Q: A phenylalanine, the only aromatic residue of the site, sits on a helix of the target, a response regulator from Emticicia (possibly just one domain of it).

The target sequence is: MMNNLEKNEQKRCVLLVDDDKIINFMHQKLIKNCELPYPVEVVMSGQEALDYLTGKGAFEGIENRMLPGLVLLDINMPVMDGWAFLENYCTIDEKLRKGVFIVMLTSSIDPADKRRAEQNKDVRLYVNKPLTKGNLLKIIESYSQYLSNQISV

The starting minibinder is: EDEEELRRRFRRLFRRLIRLLERVIANTDDDDEADSYLDYAVEVFVFALGDEFPVDPEILREFRRALYRIFFGGENFEDLYFKMYRLLIRQRR

The two are predicted to dock like this:
């Protein structure tokens, strides 16, 4: 019983965080068509993303909730945007943040936003949306290297 | 349902798909990959319309051809939009 839960904690999903249903659908299809071996979970706001990570709100009591590994985080969302999400993210339990690889997605690359993303310790990459196959595969490569370094350290 | 509202809804959806395709294709070096994004756009179109607007496969093939003519043939979005809208409305009857 406990061994099954431990196996599930090591298995991680890709979490799509975007209030745009069309963007989420496009990225789900792209991930599927690239035949990547990651389950995909979708949340529609920064607050839902925090609740998913912490197992609160609508996700409370869900025993087989898959922890996210790769997080594709939209910047522009109502109420809690991507920057506000990151401010709250840095305050949650460190063990819930371990193994999480955050990629921020933007409709256009702004030098000021790029600099801001580079200065945030939790942001690993800053990429245009919608993702292309090439950009997705580069993200997956970076994420795979991150996971390898976690084991080495 | 008000026909004018339905027309505005379809026009917004079609224009949005064009903008999304423009961004994806602009960031792609491979012509075969660029062409494959037209298939994604057809799937997004069906998704965005929802179950209340099932679409005849023949109309989806025409939509795919229309997208190709816009992005690779240089045709105008407005001329093809009205053609596609009329096909969708006629199908409902």
């Amino acid at each position: 019983m406990m061994n099954n839960l431990e196996k599930n904690e090591q298995k991680r999903c890709v979490l799509l965080v975007d209030d745009d249903k069309i963007i989420n659908f496009m990225h789900q299809k792209l991930i599927k068509n690239c035949e990547l071996p990651y389950p995909v979970e979708v949340v529609m706001s920064g607050q839902e993303a925090l609740d998913y990570l912490t197992g609160k709100g609508a996700f409370e009591g869900i025993e087989n909730r898959m922890l996210p590994g790769l997080v594709l985080l939209d910047i522009n969302m109502p109420v809690m945007d991507g920057w506000a999400f990151l401010e709250n993210y840095c305050t949650i339990d460190e063990k819930l943040r371990k193994g999480v690889f955050i990629v921020m997605l933007t409709s256009s690359i702004d030098p000021a936003d790029k600099r801001r993303a580079e200065q945030n310790k939790d942001v690993r990459l800053y990429v245009n949306k919608p993702l292309t196959k090439g950009n997705l595969l580069k993200i997956i490569e970076s994420y795979s290297q991150y996971l390898s370094n976690q084991i080495s350290v | 349902e008000d026909e004018e509202e339905l027309r505005r809804r379809f026009r917004r959806l079609f224009r949005r798909l064009i903008r999304l395709l423009e961004r994806v294709i602009a960031n792609t070096d491979d012509d075969d990959e660029a062409d494959s994004y037209l298939d994604y756009a057809v799937e997004v179109f069906v998704f965005a319309l929802g179950d209340e607007f099932p679409v005849d496969p023949e109309i989806l093939r025409e939509f795919r051809r229309a997208l190709y003519r816009i992005f690779f043939g240089g045709e105008n979005f407005e001329d093809l939009y009205f053609k596609m809208y009329r096909l969708l409305i006629r199908q409902r009857r």

How do they meet?

A: The binder's first helix touches target Asp20, Met26 and Pro130, and its second runs along the target helix carrying that phenylalanine, Phe25. All structures and effects here come from computation, not experiment. Each mutant is made from, and compared with, the best design so far, called the reference.

Q: Are L20M, R23Q and Y37H expected to increase the binder's affinity?

A: No, a large decrease is expected. In the reference, binder Leu20 and Arg23 lie against target Pro130, and binder Tyr37 hydrogen-bonds to the backbone of target Lys133. The mutant cannot be placed reliably, so its contacts are unknown.

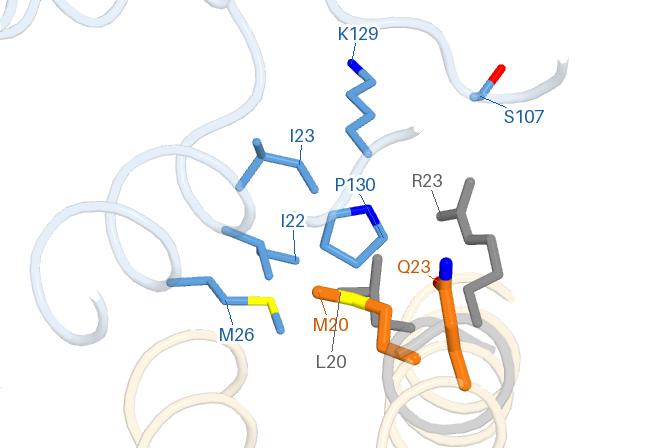
L20M and R23Q, with old side chains gray, new ones orange, and target residues including Met26 and Pro130 blue. Only one of the repeated predictions is pictured each time, with dashes for its possible hydrogen bonds; some don't hold up in repeat predictions, and the text doesn't count them.

Q: Is a mutant with L20M, E43I, F47V and A48V likely to gain or lose affinity?

A: It is predicted to lose a great deal, and no dependable complex emerges. Binder Glu43 and Phe47 normally cover target Phe25, with the glutamate also pairing with target Lys29. Three new beta-branched residues may also strain the second helix.

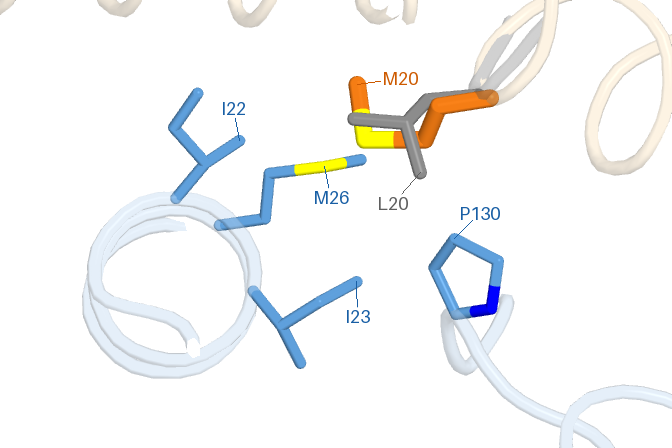
L20M laid onto the earlier pose, near target Ile22, Met26 and Pro130.

Q: Do R16S, V24N, T28H and E43Q leave the target bound more firmly?

A: No, far less firmly in the prediction, with no clear binding mode. Binder Arg16 and Glu43 lose the charges that pair with target Asp20 and Lys29, and binder Val24 turns polar beside target Pro130. Any of these could contribute.

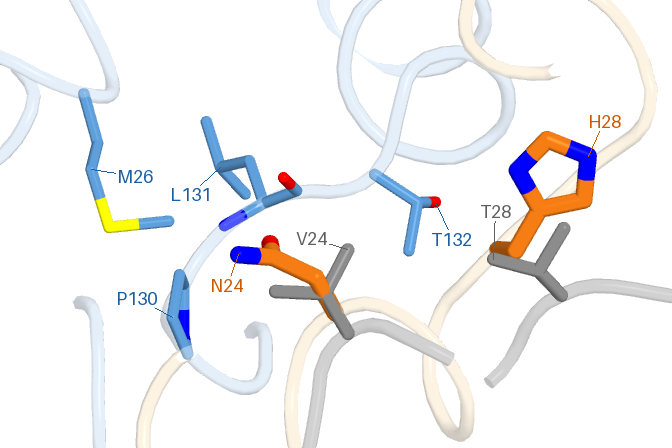
V24N and T28H laid onto the earlier pose, near target Pro130 and Thr132.

Q: How does V44G compare with the reference in affinity?

A: It is predicted to outperform the reference, and takes its place. Binder Val44, in the second helix, presses on target Ile22 and Phe25, whereas glycine hardly reaches them. Binder Leu20 gains contact with target Ile22 and Ile23, though binder Phe47 leaves target Lys21. Removing bulk probably lets the first helix settle closer.

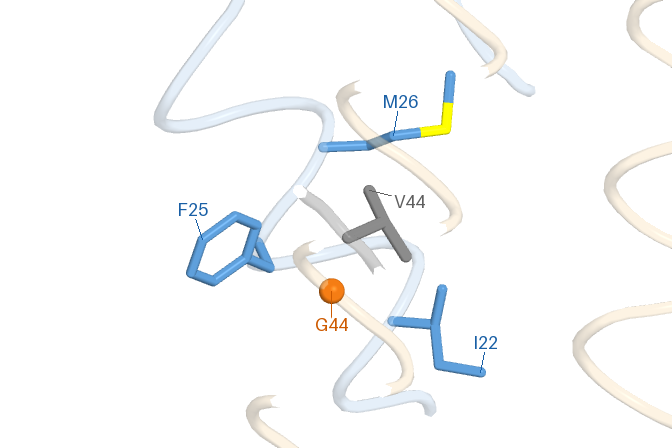
V44G with target Ile22, Phe25 and Met26.

Q: What does R23E do to the interaction?

A: It loosens the modelled interaction. Binder Arg23 rests on target Ser107 and Pro130 and hydrogen-bonds to the backbone of target Lys129. Glutamate only grazes these loop residues, and its negative charge may be unwelcome near their backbone oxygens.

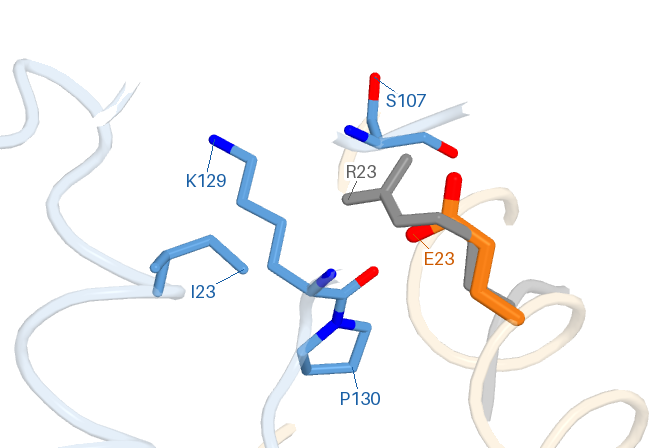
R23E with target Ser107, Lys129 and Pro130.

Q: How do T28V, G44L, F45Y and F47L alter the interaction?

A: The predicted interaction is greatly diminished, with no trustworthy arrangement. Leucine puts bulk back at binder position 44, plausibly undoing the benefit of glycine. But binder Phe45 and Phe47, which meet target Ile22 and Phe25 respectively, change too.

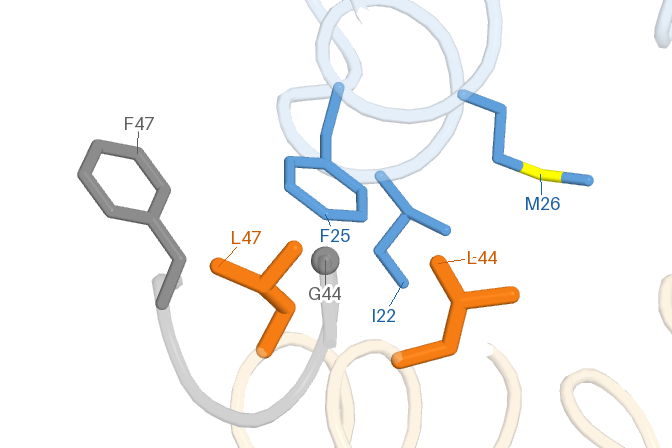
G44L and F47L with target Ile22, Phe25 and Met26.

Q: Should Y40E, E43D, F45E and F47V raise affinity?

A: No, a steep drop is expected, and the mutant's placement is uncertain. Binder Tyr40 spans target Met26, Lys29 and Leu30 and hydrogen-bonds to target Asn33. Replacing it and two other aromatic residues, mostly with acids, probably leaves this hydrophobic surface poorly covered.

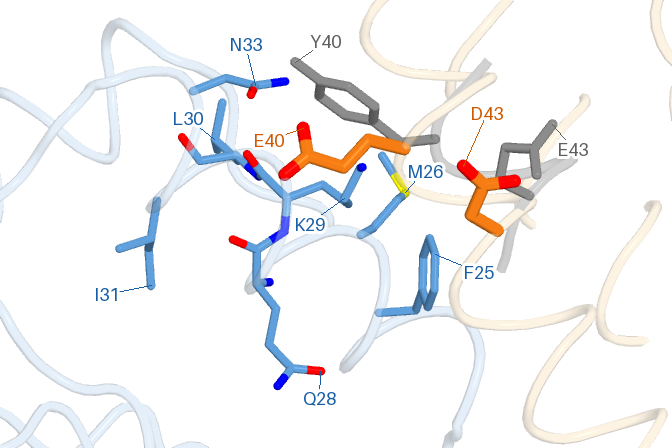
Y40E and E43D laid onto the earlier pose, near target Phe25, Lys29, Leu30 and Asn33.

Q: Is affinity likely to rise or fall with R16K, L20Y, S36E and A41L?

A: It is predicted to rise, and this mutant becomes the reference. Binder Tyr20 keeps leucine's contacts with target Ile22, Ile23 and Pro130 and adds a hydrogen bond to target Asp20. It leaves target Met26, which binder Leu41 now covers. Binder Lys16 stays against target Asp20 but lacks arginine's salt bridge to target Asp19, while binder Glu36 just brushes target Asn33. Tyrosine seems suited to this border of polar and nonpolar surface, although no mutation is isolated.

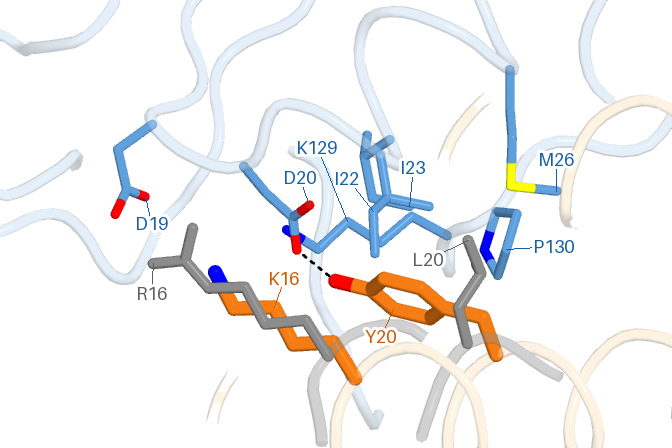
L20Y and R16K with target Asp19, Asp20, Ile22, Ile23 and Pro130.

Q: Is the target held more firmly with K16E, E36H, L41I and E43R?

A: No, much less firmly by prediction, and no convincing complex forms. Binder position 16 turns negative beside target Asp20, and binder position 43 turns positive near target Lys29, so repulsion is a plausible cause.

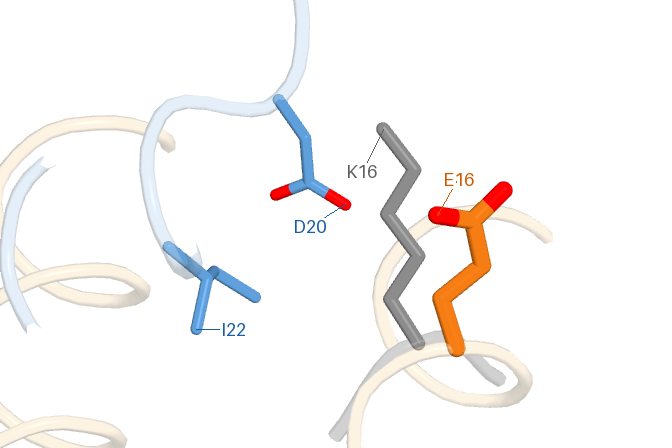
K16E laid onto the earlier pose, near target Asp20 and Ile22.

Q: How does L13F measure up against the reference?

A: Its computed affinity falls far short. Either side chain at this first-helix position touches target Ile22. However, binder Tyr20 loses target Asp20, hydrogen bond included, and Ile22, meeting Met26 instead. The larger ring apparently shifts the interface, and a new salt bridge from binder Glu43 to target Lys29 does not compensate.

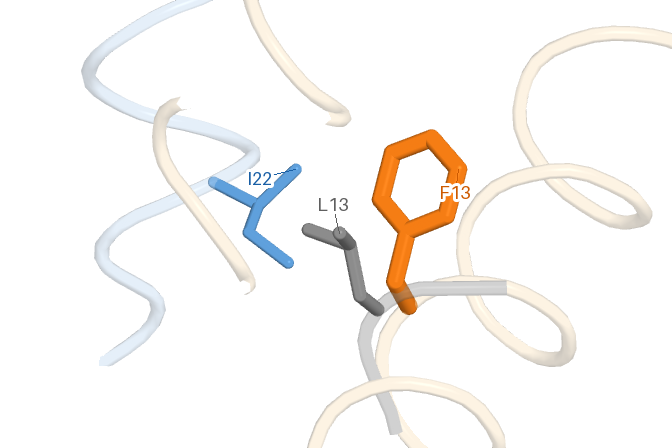
L13F beside target Ile22, with the old binder laid onto the new pose.

Q: What do E33R, E43R, A48M and D51K do to the interaction?

A: They are predicted to loosen it severely, leaving the binding mode unresolved. Binder Asp51 forms a salt bridge with target Lys21 in the reference. Turning three second-helix acids into bases probably sets them against target Lys21, Lys29 and Lys133.

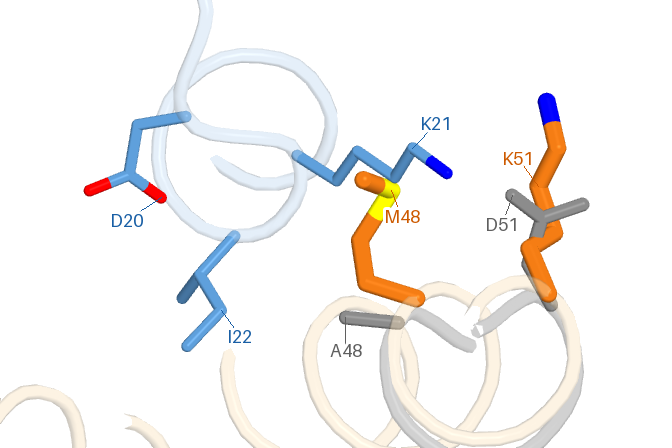
A48M and D51K laid onto the earlier pose, near target Lys21 and Ile22.

Q: How does the interaction change with L13F, K16Q, E33L and F47Y?

A: It is sharply diminished in the model, with no reliable contacts to read. L13F is already damaging alone and may suffice. The effects of removing the binder's charge beside target Asp20, or adding a hydroxyl beside target Phe25, cannot be separated.

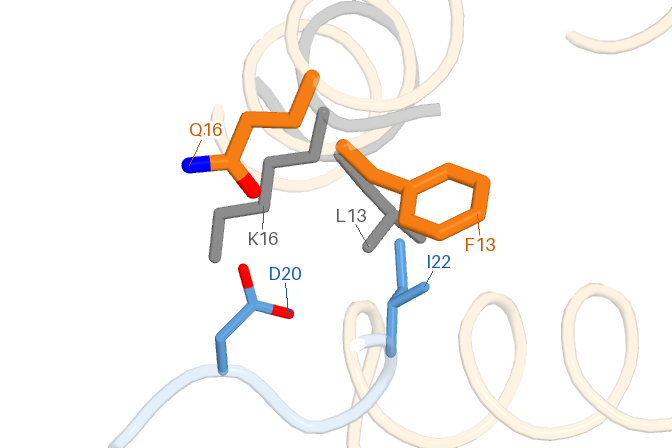
K16Q and L13F laid onto the earlier pose, near target Asp20 and Ile22.

Q: Are D30G, P54G and F72G expected to increase affinity?

A: No, a decrease is expected. These binder positions, two in loops and one in the third helix, have no lasting target contact before or after. Binder Tyr37 even gains target Leu30, so contacts do not explain the loss. The glycines may make the fold too flexible.

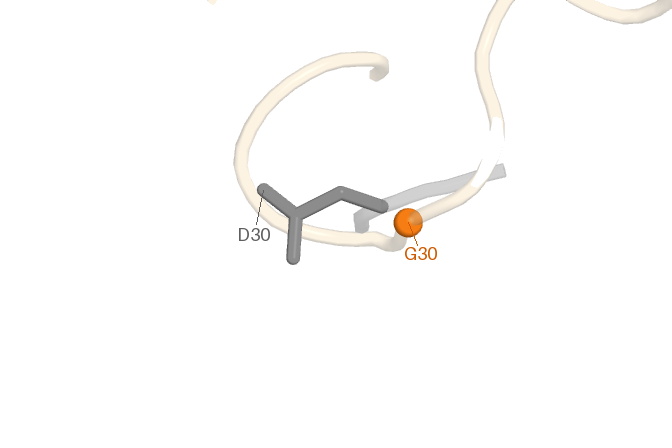
D30G, with no target residue close enough to draw.

Q: Is a mutant with R23A, D39E and I70V likely to gain or lose affinity?

A: It is predicted to gain, and all three mutations carry forward. Binder Arg23 gives up hydrogen bonding to target Ser107, and alanine only skims target Lys129 and Pro130. Binder positions 39 and 70 make no steady contact either way. The contacts offer no clear reason, though alanine favors helices and may avoid the cost of pinning down a long charged side chain.

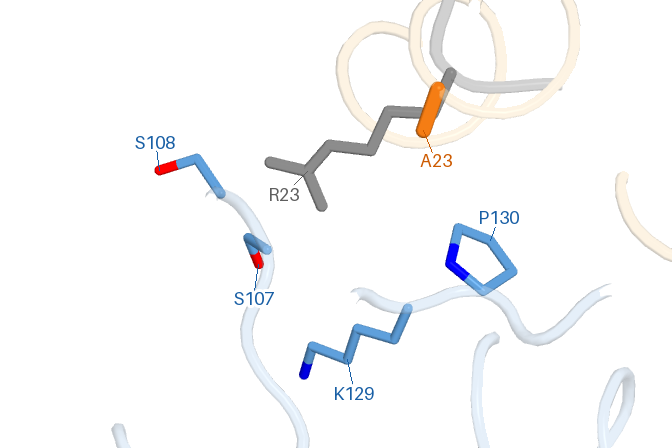
R23A with target Ser107, Ser108, Lys129 and Pro130.

Q: Do Y37N, E43D, F47R and F72R give a firmer hold on the target?

A: No, the predicted hold is far weaker. The new binder residues at 37, 43 and 47 keep their predecessors' partners, and binder Asp43 adds a salt bridge to target Lys29. Elsewhere, binder Leu13 and Asp51 lose packing against target Ile22 and Lys21. Those losses and the missing aromatic rings may matter, but the explanation is incomplete.

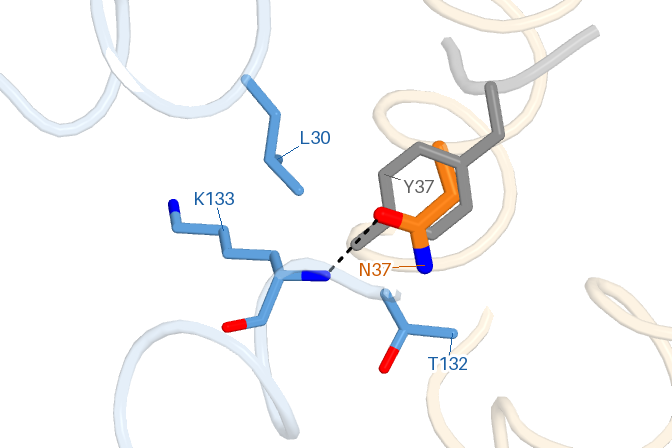
Y37N with target Leu30, Thr132 and Lys133.

Q: How does R61E compare with the reference?

A: It matches closely in predicted affinity, so the reference stays. Neither side chain at this third-helix position engages the target, which probably explains the tolerance. Binder Glu52 picks up target Lys21 without evident benefit.

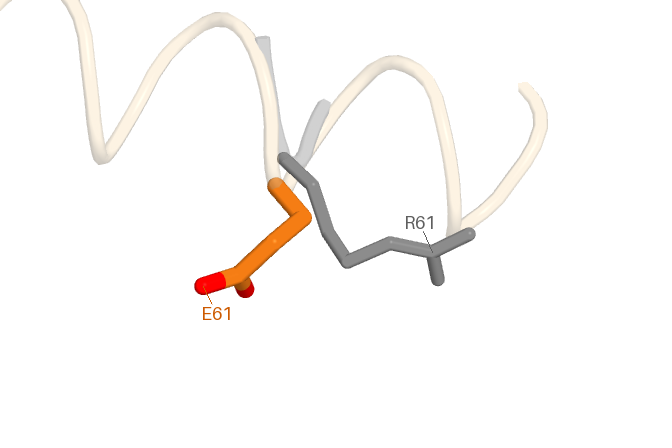
R61E, with no target residue near enough to show.

Q: Which design is best overall?

A: The one carrying R16K, L20Y, R23A, S36E, D39E, A41L, V44G and I70V. It is predicted to bind far better than the start, with a confidently modelled interface.

Its sequence is: EDEEELRRRFRRLFRKLIRYLEAVIANTDDDDEADEYLEYLVEGFVFALGDEFPVDPEILREFRRALYRVFFGGENFEDLYFKMYRLLIRQRR

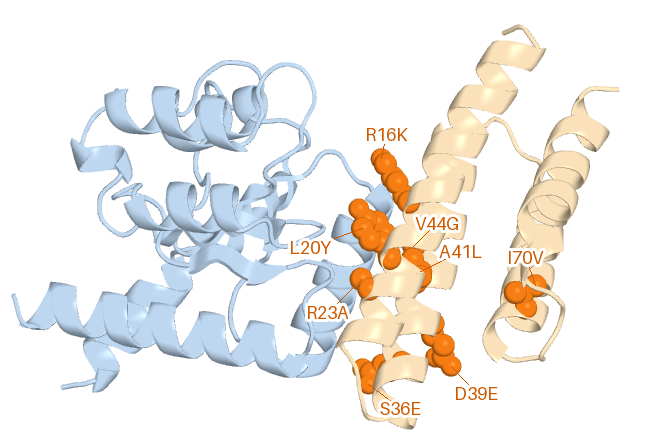
The final complex, with the target pale blue, the binder pale orange and side chains that differ from the start as orange spheres.

Q: What does this target want from a binder?

A: The predictions favor hydrophobic coverage bordered by complementary charges. On the binder's first helix, that means Leu13 against target Ile22, a positive residue at 16 beside target Asp20, and Tyr20 linking that aspartate to target Ile22, Ile23 and Pro130. Alanine suffices at binder position 23.

On the second helix, they favor aromatics: binder Tyr37 at target Thr132 and Lys133, Tyr40 across target Met26, Leu30 and Asn33, Phe45 on target Ile22, and Phe47 on target Phe25. Binder Leu41 covers target Met26, acids at 43 and 51 suit the nearby target lysines, and glycine at 44 is the one gain traced to a single mutation.

They disfavor phenylalanine at binder position 13, glutamate at 23 and bulk at 44. On the less specific evidence of combined mutations, they also argue against reversing interface charges, stripping the second helix of aromatics and scattering glycines through the supporting fold.